Engineer: The target is a PilZ domain protein from Lacipirellula limnantheis: MLGLSAQANVISSAWEAADERTAMPPSAMGSFFAAMGATPRCAVSRRSFHRYYMRSRALLIQGERVYAVYTTDVSRHGVGFLAPRQLLPHERWTLQMFSGAKYEVLIKRCRRQSNQCFACGGRFTPASAPTAPSASLP

The starting binder is a nanobody: QVQLVESGGGLVQSGDSLRLSCTASGRLSSLNLLGWYRQAPGKRRELVADIFDFGLTNYADSVKGRFTISRDNTKDTVYLQMNSLKPEDTAVYYCNAARLNSGADYWGKGTQVTVSS

In silico complex, binder last:
Amino acid sequence: MLGLSAQANVISSAWEAADERTAMPPSAMGSFFAAMGATPRCAVSRRSFHRYYMRSRALLIQGERVYAVYTTDVSRHGVGFLAPRQLLPHERWTLQMFSGAKYEVLIKRCRRQSNQCFACGGRFTPASAPTAPSASLP
Amino acid sequence: QVQLVESGGGLVQSGDSLRLSCTASGRLSSLNLLGWYRQAPGKRRELVADIFDFGLTNYADSVKGRFTISRDNTKDTVYLQMNSLKPEDTAVYYCNAARLNSGADYWGKGTQVTVSS
Repeated sequence: MLGLSAQANVISSAWEAADERTAMPPSAMGSFFAAMGATPRCAVSRRSFHRYYMRSRALLIQGERVYAVYTTDVSRHGVGFLAPRQLLPHERWTLQMFSGAKYEVLIKRCRRQSNQCFACGGRFTPASAPTAPSASLP
Repeated sequence: QVQLVESGGGLVQSGDSLRLSCTASGRLSSLNLLGWYRQAPGKRRELVADIFDFGLTNYADSVKGRFTISRDNTKDTVYLQMNSLKPEDTAVYYCNAARLNSGADYWGKGTQVTVSS
């Protein structure tokens, strides 16, 4: 059974060895990770669920494909992230945080921002029919 | 099926502190998002604070710097430390837990917090 720091080290190594990694200009990286709190466009829904900045590294996994991504924001219903290539609506991916937490995400939008950088959004969704995970880490 | 039981509410004076507790009947670690909501008479229920299983915490603007949410998975309990309480914090406080991928959503029955001037 892996401890949290050992699990984070395994996930960090997978991030560095990912099939593709999102490109972000070095000049933007400091301000990117500093964003905190509710996003400026927080809309009130009937259930009053807010969207918050979440600026961290994560893995995006589908079968044996592993992409290194940067999360941008999160709400009760979904997550935003920057991906290294275009993702299509209705694709299903596993998002794995460095904590080890895993979420199934259904892609809802994807927009090219720059070379190897696509702003994507996905909705949390139930897992597909039971299958053995192939590329997911502990 | 998860049951949530709040405790720690009461009547206090402005400037006082209280700590609310919410104990889950099942494993708290299996729940992705835990939070505290509150509802004053005649108002809509509003988010006070929440905490994701990956550690991100969020707060309503009205409580930032005064309230702190935390979780203890070994005790299956989520806490809300409320400092520098104000009369406008008077409300019923509800514990909420969600399993995000299933959409499962659980609520406690609430605990009253009353802050007098």

How does it sit?

Analyst: The structures and outcomes here are all computed, not measured. Numbering runs sequentially along each chain, not by an antibody scheme. The binder's CDR2 lies against the target's Tyr52, Met54, Val74, Met97 and Tyr103. CDR1 and CDR3 meet the target's Arg76, which forms a salt bridge with binder Asp105.

Engineer: Binder Asn32 touches target Tyr103, Arg99 has no steady partner, and Leu100 lies on target Arg76 and Phe124. Would Asn32→Gly/Arg99→Asn/Leu100→Met make a poorer binder?

Analyst: No, a better one is predicted, and all three edits carry forward. Gly32 only grazes target Tyr103, while Met100 adds that ring to leucine's contacts. Flexible methionine may fit between the aromatics, but no edit is isolated.

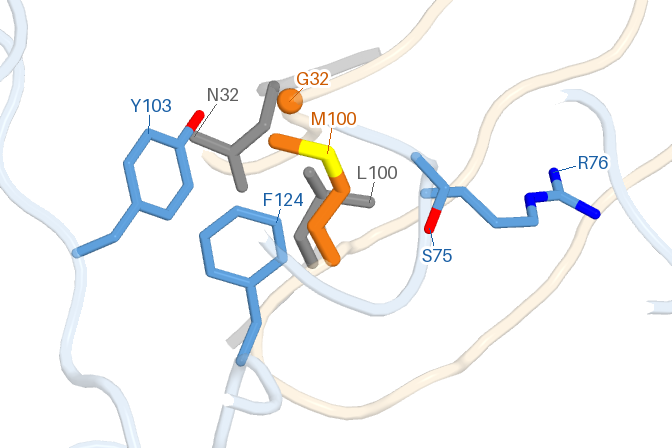
Leu100→Met and Asn32→Gly near target Arg76, Tyr103 and Phe124, with old side chains gray, new ones orange and target residues blue. The close-ups each come from a single predicted structure, whose polar contacts are dashed; the discussion ignores those that don't recur across predictions.

Engineer: Would Gly32→Phe, at that light contact with target Tyr103, be a step backward?

Analyst: Yes, predicted binding worsens sharply, with no reliable pose. There is probably no room for a ring.

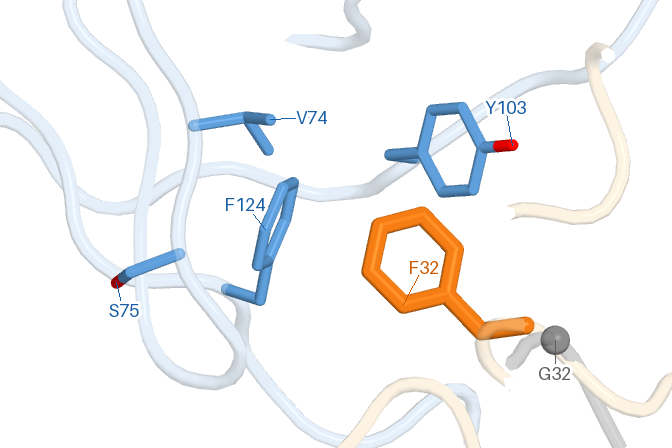
Gly32→Phe near target Val74, Tyr103 and Phe124.

Engineer: Binder Asn101 now rests on target Tyr103. Does Asn101→Arg strengthen binding?

Analyst: Yes, in the prediction, so it joins the best design so far. Arg101 keeps that contact and hydrogen-bonds to the backbone of target Lys102, though the bond may not be the cause.

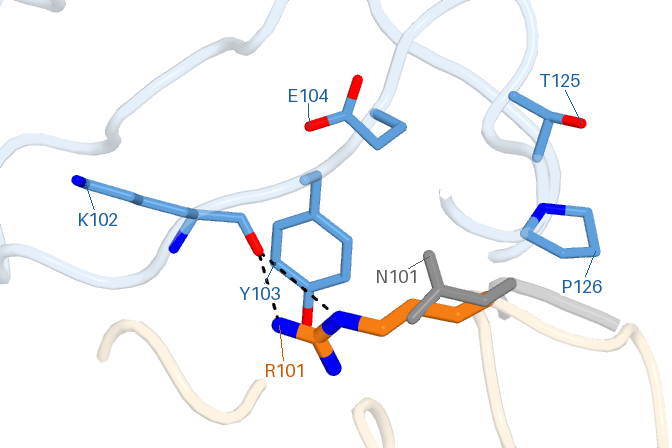
Asn101→Arg beside target Lys102 and Tyr103.

Engineer: Binder Phe52 covers target Tyr52, Val74 and Ser75. Does Phe52→Ile make a better or worse binder?

Analyst: A far worse one is predicted, without a dependable pose. Isoleucine is also hydrophobic, but probably cannot span this patch as a flat ring does.

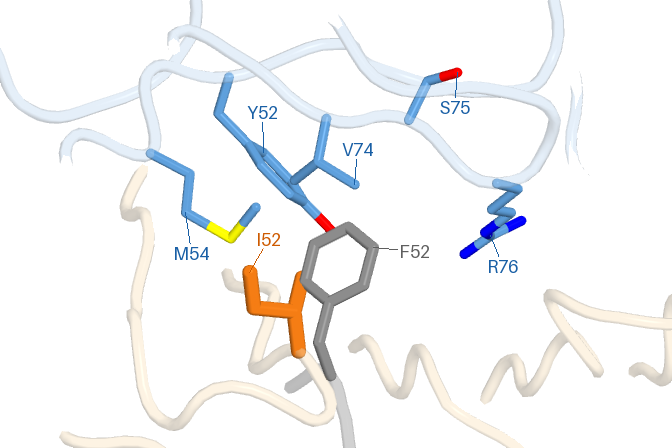
Phe52→Ile among target Tyr52, Val74 and Ser75.

Engineer: Binder Asn58 leans on target Tyr52. With Asn58→Gly, would the complex be more or less stable?

Analyst: About equally stable, as modelled, and the edit is not adopted. Glycine hardly reaches the ring, suggesting asparagine adds little.

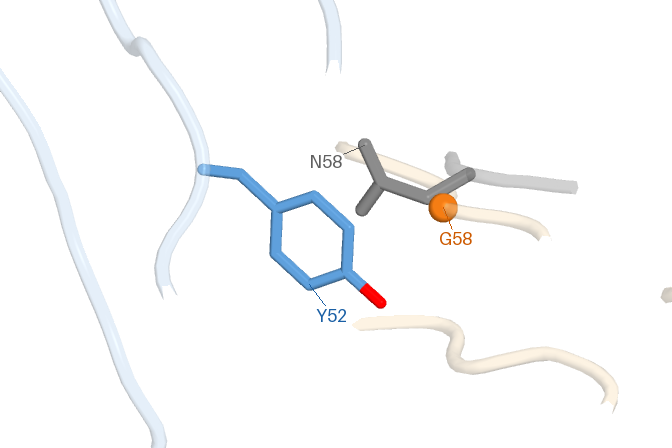
Asn58→Gly beside target Tyr52.

Engineer: Does Arg101→Ser, at the contact with target Lys102 and Tyr103, weaken or strengthen the grip?

Analyst: Neither; the computed grip is essentially unchanged, and arginine stays. Serine merely brushes target Tyr103, Phe124, Thr125 and Pro126. Arginine's hydrogen bond thus looks dispensable, and the contacts don't explain its advantage over asparagine.

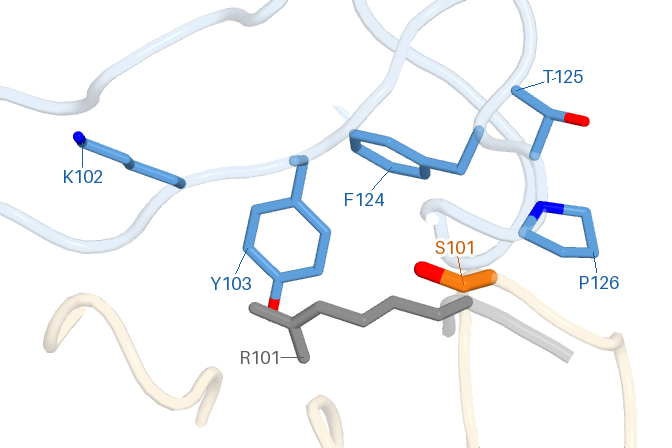
Arg101→Ser near target Lys102, Tyr103 and Thr125.

Engineer: Binder Asp50 hydrogen-bonds to target Tyr52, Phe54 nestles among target Met54, Val74, Met97 and Tyr103, and Met100 meets target Arg76, Tyr103 and Phe124. Would Asp50→Trp/Phe54→His/Met100→Ser make a poorer binder?

Analyst: Yes, a much poorer one is predicted, in a different pose. Trp50 takes over target Met54 and Val74, His54 moves to target Arg76, and Ser100 makes a backbone hydrogen bond with target His50. Making two hydrophobic contacts polar while adding bulk plausibly undoes the original fit.

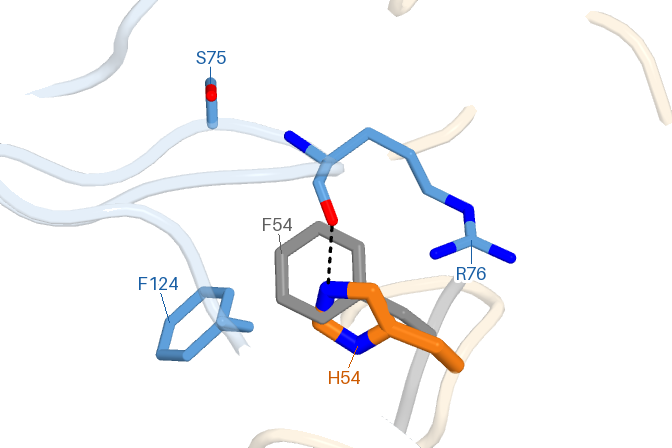
Phe54→His near target Ser75, Arg76 and Phe124, with the old binder overlaid on the new pose.

Engineer: Binder Leu33 touches target Arg76, Asp53 hydrogen-bonds to and rests on target Tyr103, and Asn58 meets target Tyr52. Would Leu33→Tyr/Asp53→Gln/Asn58→Asp be a step backward?

Analyst: Yes, a large one in the prediction. Each keeps its partner, but Gln53 retains only the hydrogen bond, and binder Phe52 loses target Val74. The larger side chains may disturb the packing.

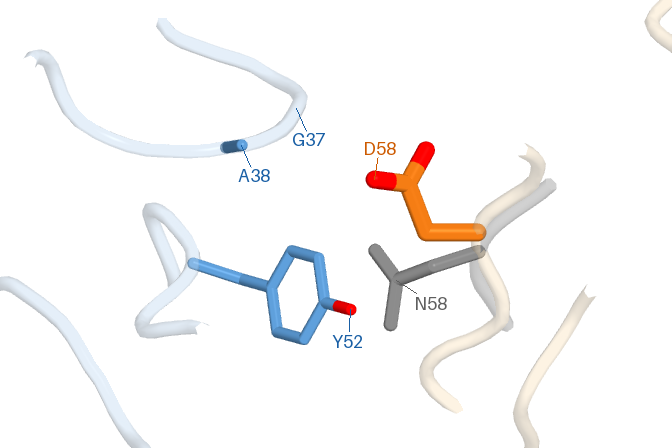
Asn58→Asp near target Gly37, Ala38 and Tyr52.

Engineer: Binder Leu56 lies on target Met54, Phe52 on the target's Val74 patch, and Asp53 on target Tyr103. Does Phe52→Val/Asp53→Glu/Leu56→Ala strengthen binding?

Analyst: No, predicted binding gets far weaker, and no trustworthy pose emerges. Losing the Phe52 ring could suffice, as isoleucine suggested, though the other edits may contribute.

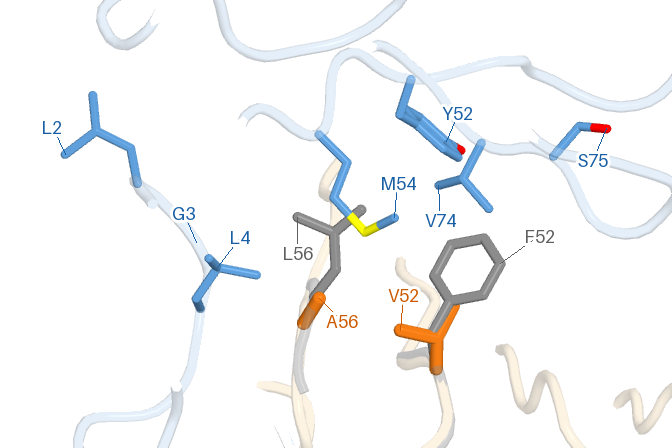
Phe52→Val and Leu56→Ala overlaid on the earlier pose, near target Tyr52, Met54 and Val74.

Engineer: Binder Gly32, Phe54 and Arg101 all border target Tyr103. Does Gly32→Lys/Phe54→His/Arg101→Lys make a better or worse binder?

Analyst: Far worse, by prediction, with the pose uncertain. Lys32 may crowd the interface, and polar His54 seems ill suited to the target's methionines, but their effects cannot be separated.

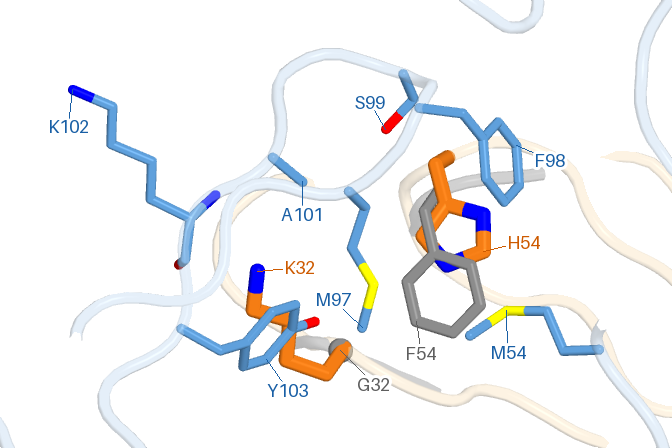
Phe54→His and Gly32→Lys overlaid on the earlier pose, near target Met54, Met97 and Tyr103.

Engineer: Binder Leu33 meets target Arg76, Gly55 has no steady partner, and Asn58 meets target Tyr52. Would Leu33→Ile/Gly55→Trp/Asn58→Asp leave the complex more or less stable?

Analyst: Much less stable, as computed, with no convincing pose. Glycine may permit a CDR2 turn that tryptophan strains, although Asp58 also appeared in an earlier setback.

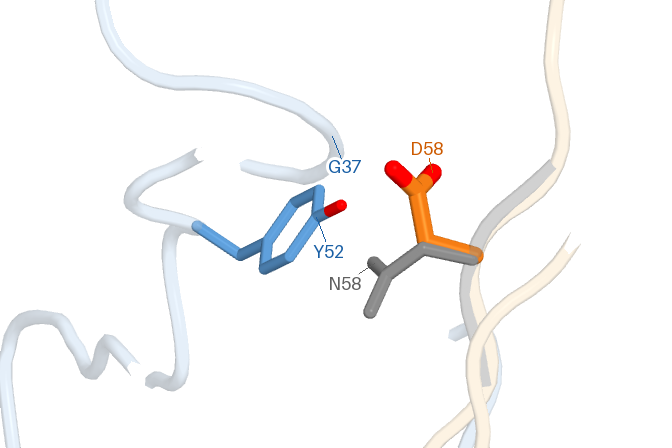
Asn58→Asp overlaid on the earlier pose, near target Gly37 and Tyr52.

Engineer: Binder Asn96 began with a hydrogen bond to target Arg76, Asn58 touches target Tyr52, and Tyr59 has no steady contact. Does Asn58→Gly/Tyr59→Ser/Asn96→Leu weaken or strengthen the grip?

Analyst: It strengthens the predicted grip, and all three enter the best design so far. Gly58 and Ser59 skim target Tyr52, while Leu96 and Leu33 settle against target Phe49. Binder Tyr37 hydrogen-bonds to target Ser48's backbone, and binder Gly103's backbone to target Arg76. Gly58 alone was neutral, so covering Phe49 is a plausible explanation, though Ser59 may matter.

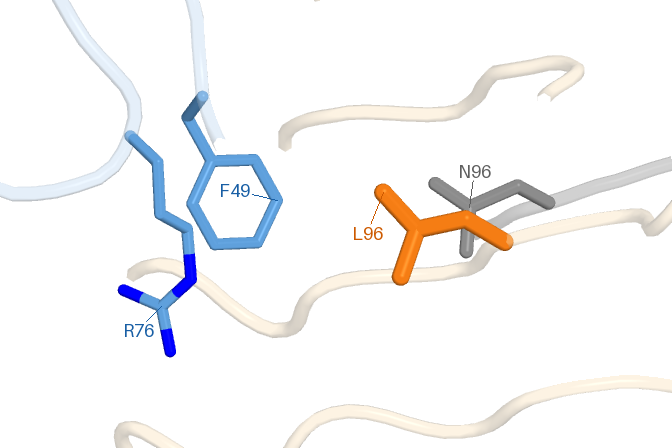
Asn96→Leu beside target Phe49 and Arg76.

Engineer: Binder Leu33 touches target Phe49 and Arg76; Ala104 grazes that arginine, and Asp105 pairs with its charge. Would Leu33→Val/Ala104→Pro/Asp105→Ala make a poorer binder?

Analyst: Yes, far poorer in the prediction. Val33 and Pro104 keep their partners, but the salt bridge disappears and binder Arg101 loses target Lys102 and Tyr103. New contacts elsewhere apparently cannot offset the lost charge pair or a reshaped CDR3.

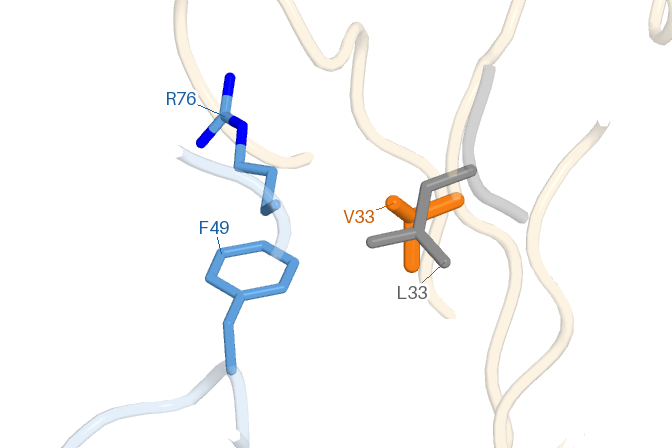
Leu33→Val beside target Phe49 and Arg76.

Engineer: Binder Leu56 now lies on target Tyr52 and Met54, Asn99 brushes target Arg76, and Arg101 holds target Lys102 and Tyr103. Would Leu56→Pro/Asn99→Ser/Arg101→Asn be a step backward?

Analyst: Yes, modelled binding worsens. Pro56 trades target Tyr52 for Val74, and binder Asp53 stops packing against target Tyr103. Ser99 and Asn101 gain backbone hydrogen bonds, to target Arg76 and Ala127 respectively. Asn101 trailed arginine before, so it may account for some of the loss.

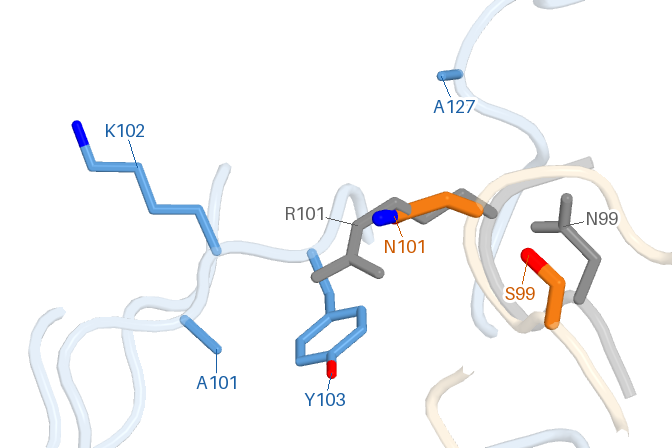
Arg101→Asn and Asn99→Ser, with target Lys102, Tyr103 and Ala127.

Engineer: Binder Phe54 sits by the target's methionines, Ala98 against target Arg76, and Arg101 against target Lys102 and Tyr103. Does Phe54→Leu/Ala98→Val/Arg101→Lys strengthen binding?

Analyst: No, predicted binding falls steeply, and the pose is unresolved. Leucine may underfill the ring's site, or valine may crowd target Arg76.

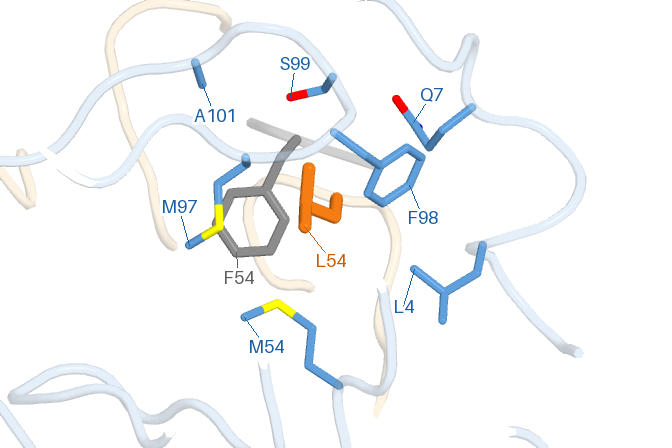
Phe54→Leu overlaid on the earlier pose, near target Met54, Met97 and Phe98.

Engineer: Binder Asp50 bonds to target Tyr52, Gly103's backbone to target Arg76, and Phe54 fills its hydrophobic site. Does Asp50→Thr/Phe54→Tyr/Gly103→Asn make a better or worse binder?

Analyst: A far worse one is predicted, and the pose shifts. Thr50 keeps the hydrogen bond, but Tyr54 loses target Val74, and Asn103 no longer bonds to target Arg76. The added hydroxyl or the loss of glycine's flexibility could be responsible.

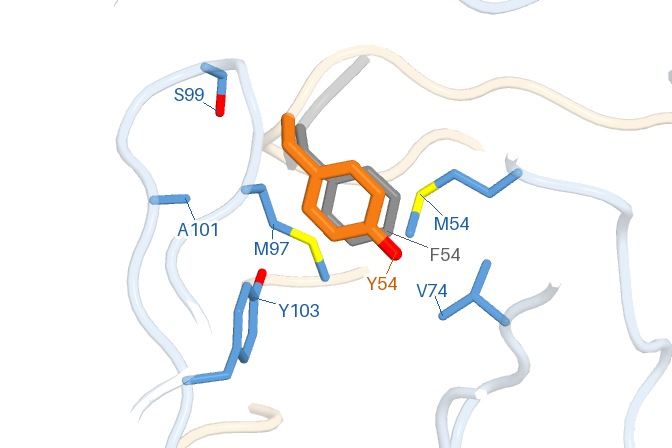
Phe54→Tyr among target Met54, Val74, Met97 and Tyr103.

Engineer: Which design is best overall?

Analyst: The one with Asn32→Gly/Asn58→Gly/Tyr59→Ser/Asn96→Leu/Arg99→Asn/Leu100→Met/Asn101→Arg. It is predicted to bind far better than the start, with a confidently modelled interface: QVQLVESGGGLVQSGDSLRLSCTASGRLSSLGLLGWYRQAPGKRRELVADIFDFGLTGSADSVKGRFTISRDNTKDTVYLQMNSLKPEDTAVYYCLAANMRSGADYWGKGTQVTVSS

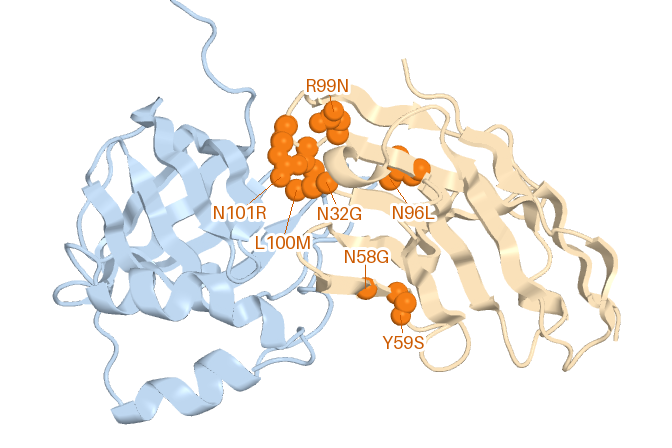
The final complex, with the target pale blue, the binder pale orange and side chains that differ from the start as orange spheres.

Engineer: What does this target want from a binder?

Analyst: The predictions favor phenylalanines at binder positions 52 and 54, covering the target's Tyr52, Met54, Val74, Met97 and Tyr103. Around them, they favor hydrophobic side chains: Leu56 on target Met54, Leu33 and Leu96 on target Phe49, and Met100 on target Tyr103 and Phe124. Binder Asp50 and Asp53 hydrogen-bond to the target's two tyrosines there, while Asp105 and the Gly103 backbone hold target Arg76. Binder position 58 accepts asparagine or glycine, and 101 arginine or serine.

The clearest things to avoid are a bulky ring at binder position 32 and a smaller aliphatic side chain at 52. Replacing binder Phe54, the aspartates, Gly55 or Gly103 also looks unfavorable, though that evidence comes only from combined edits.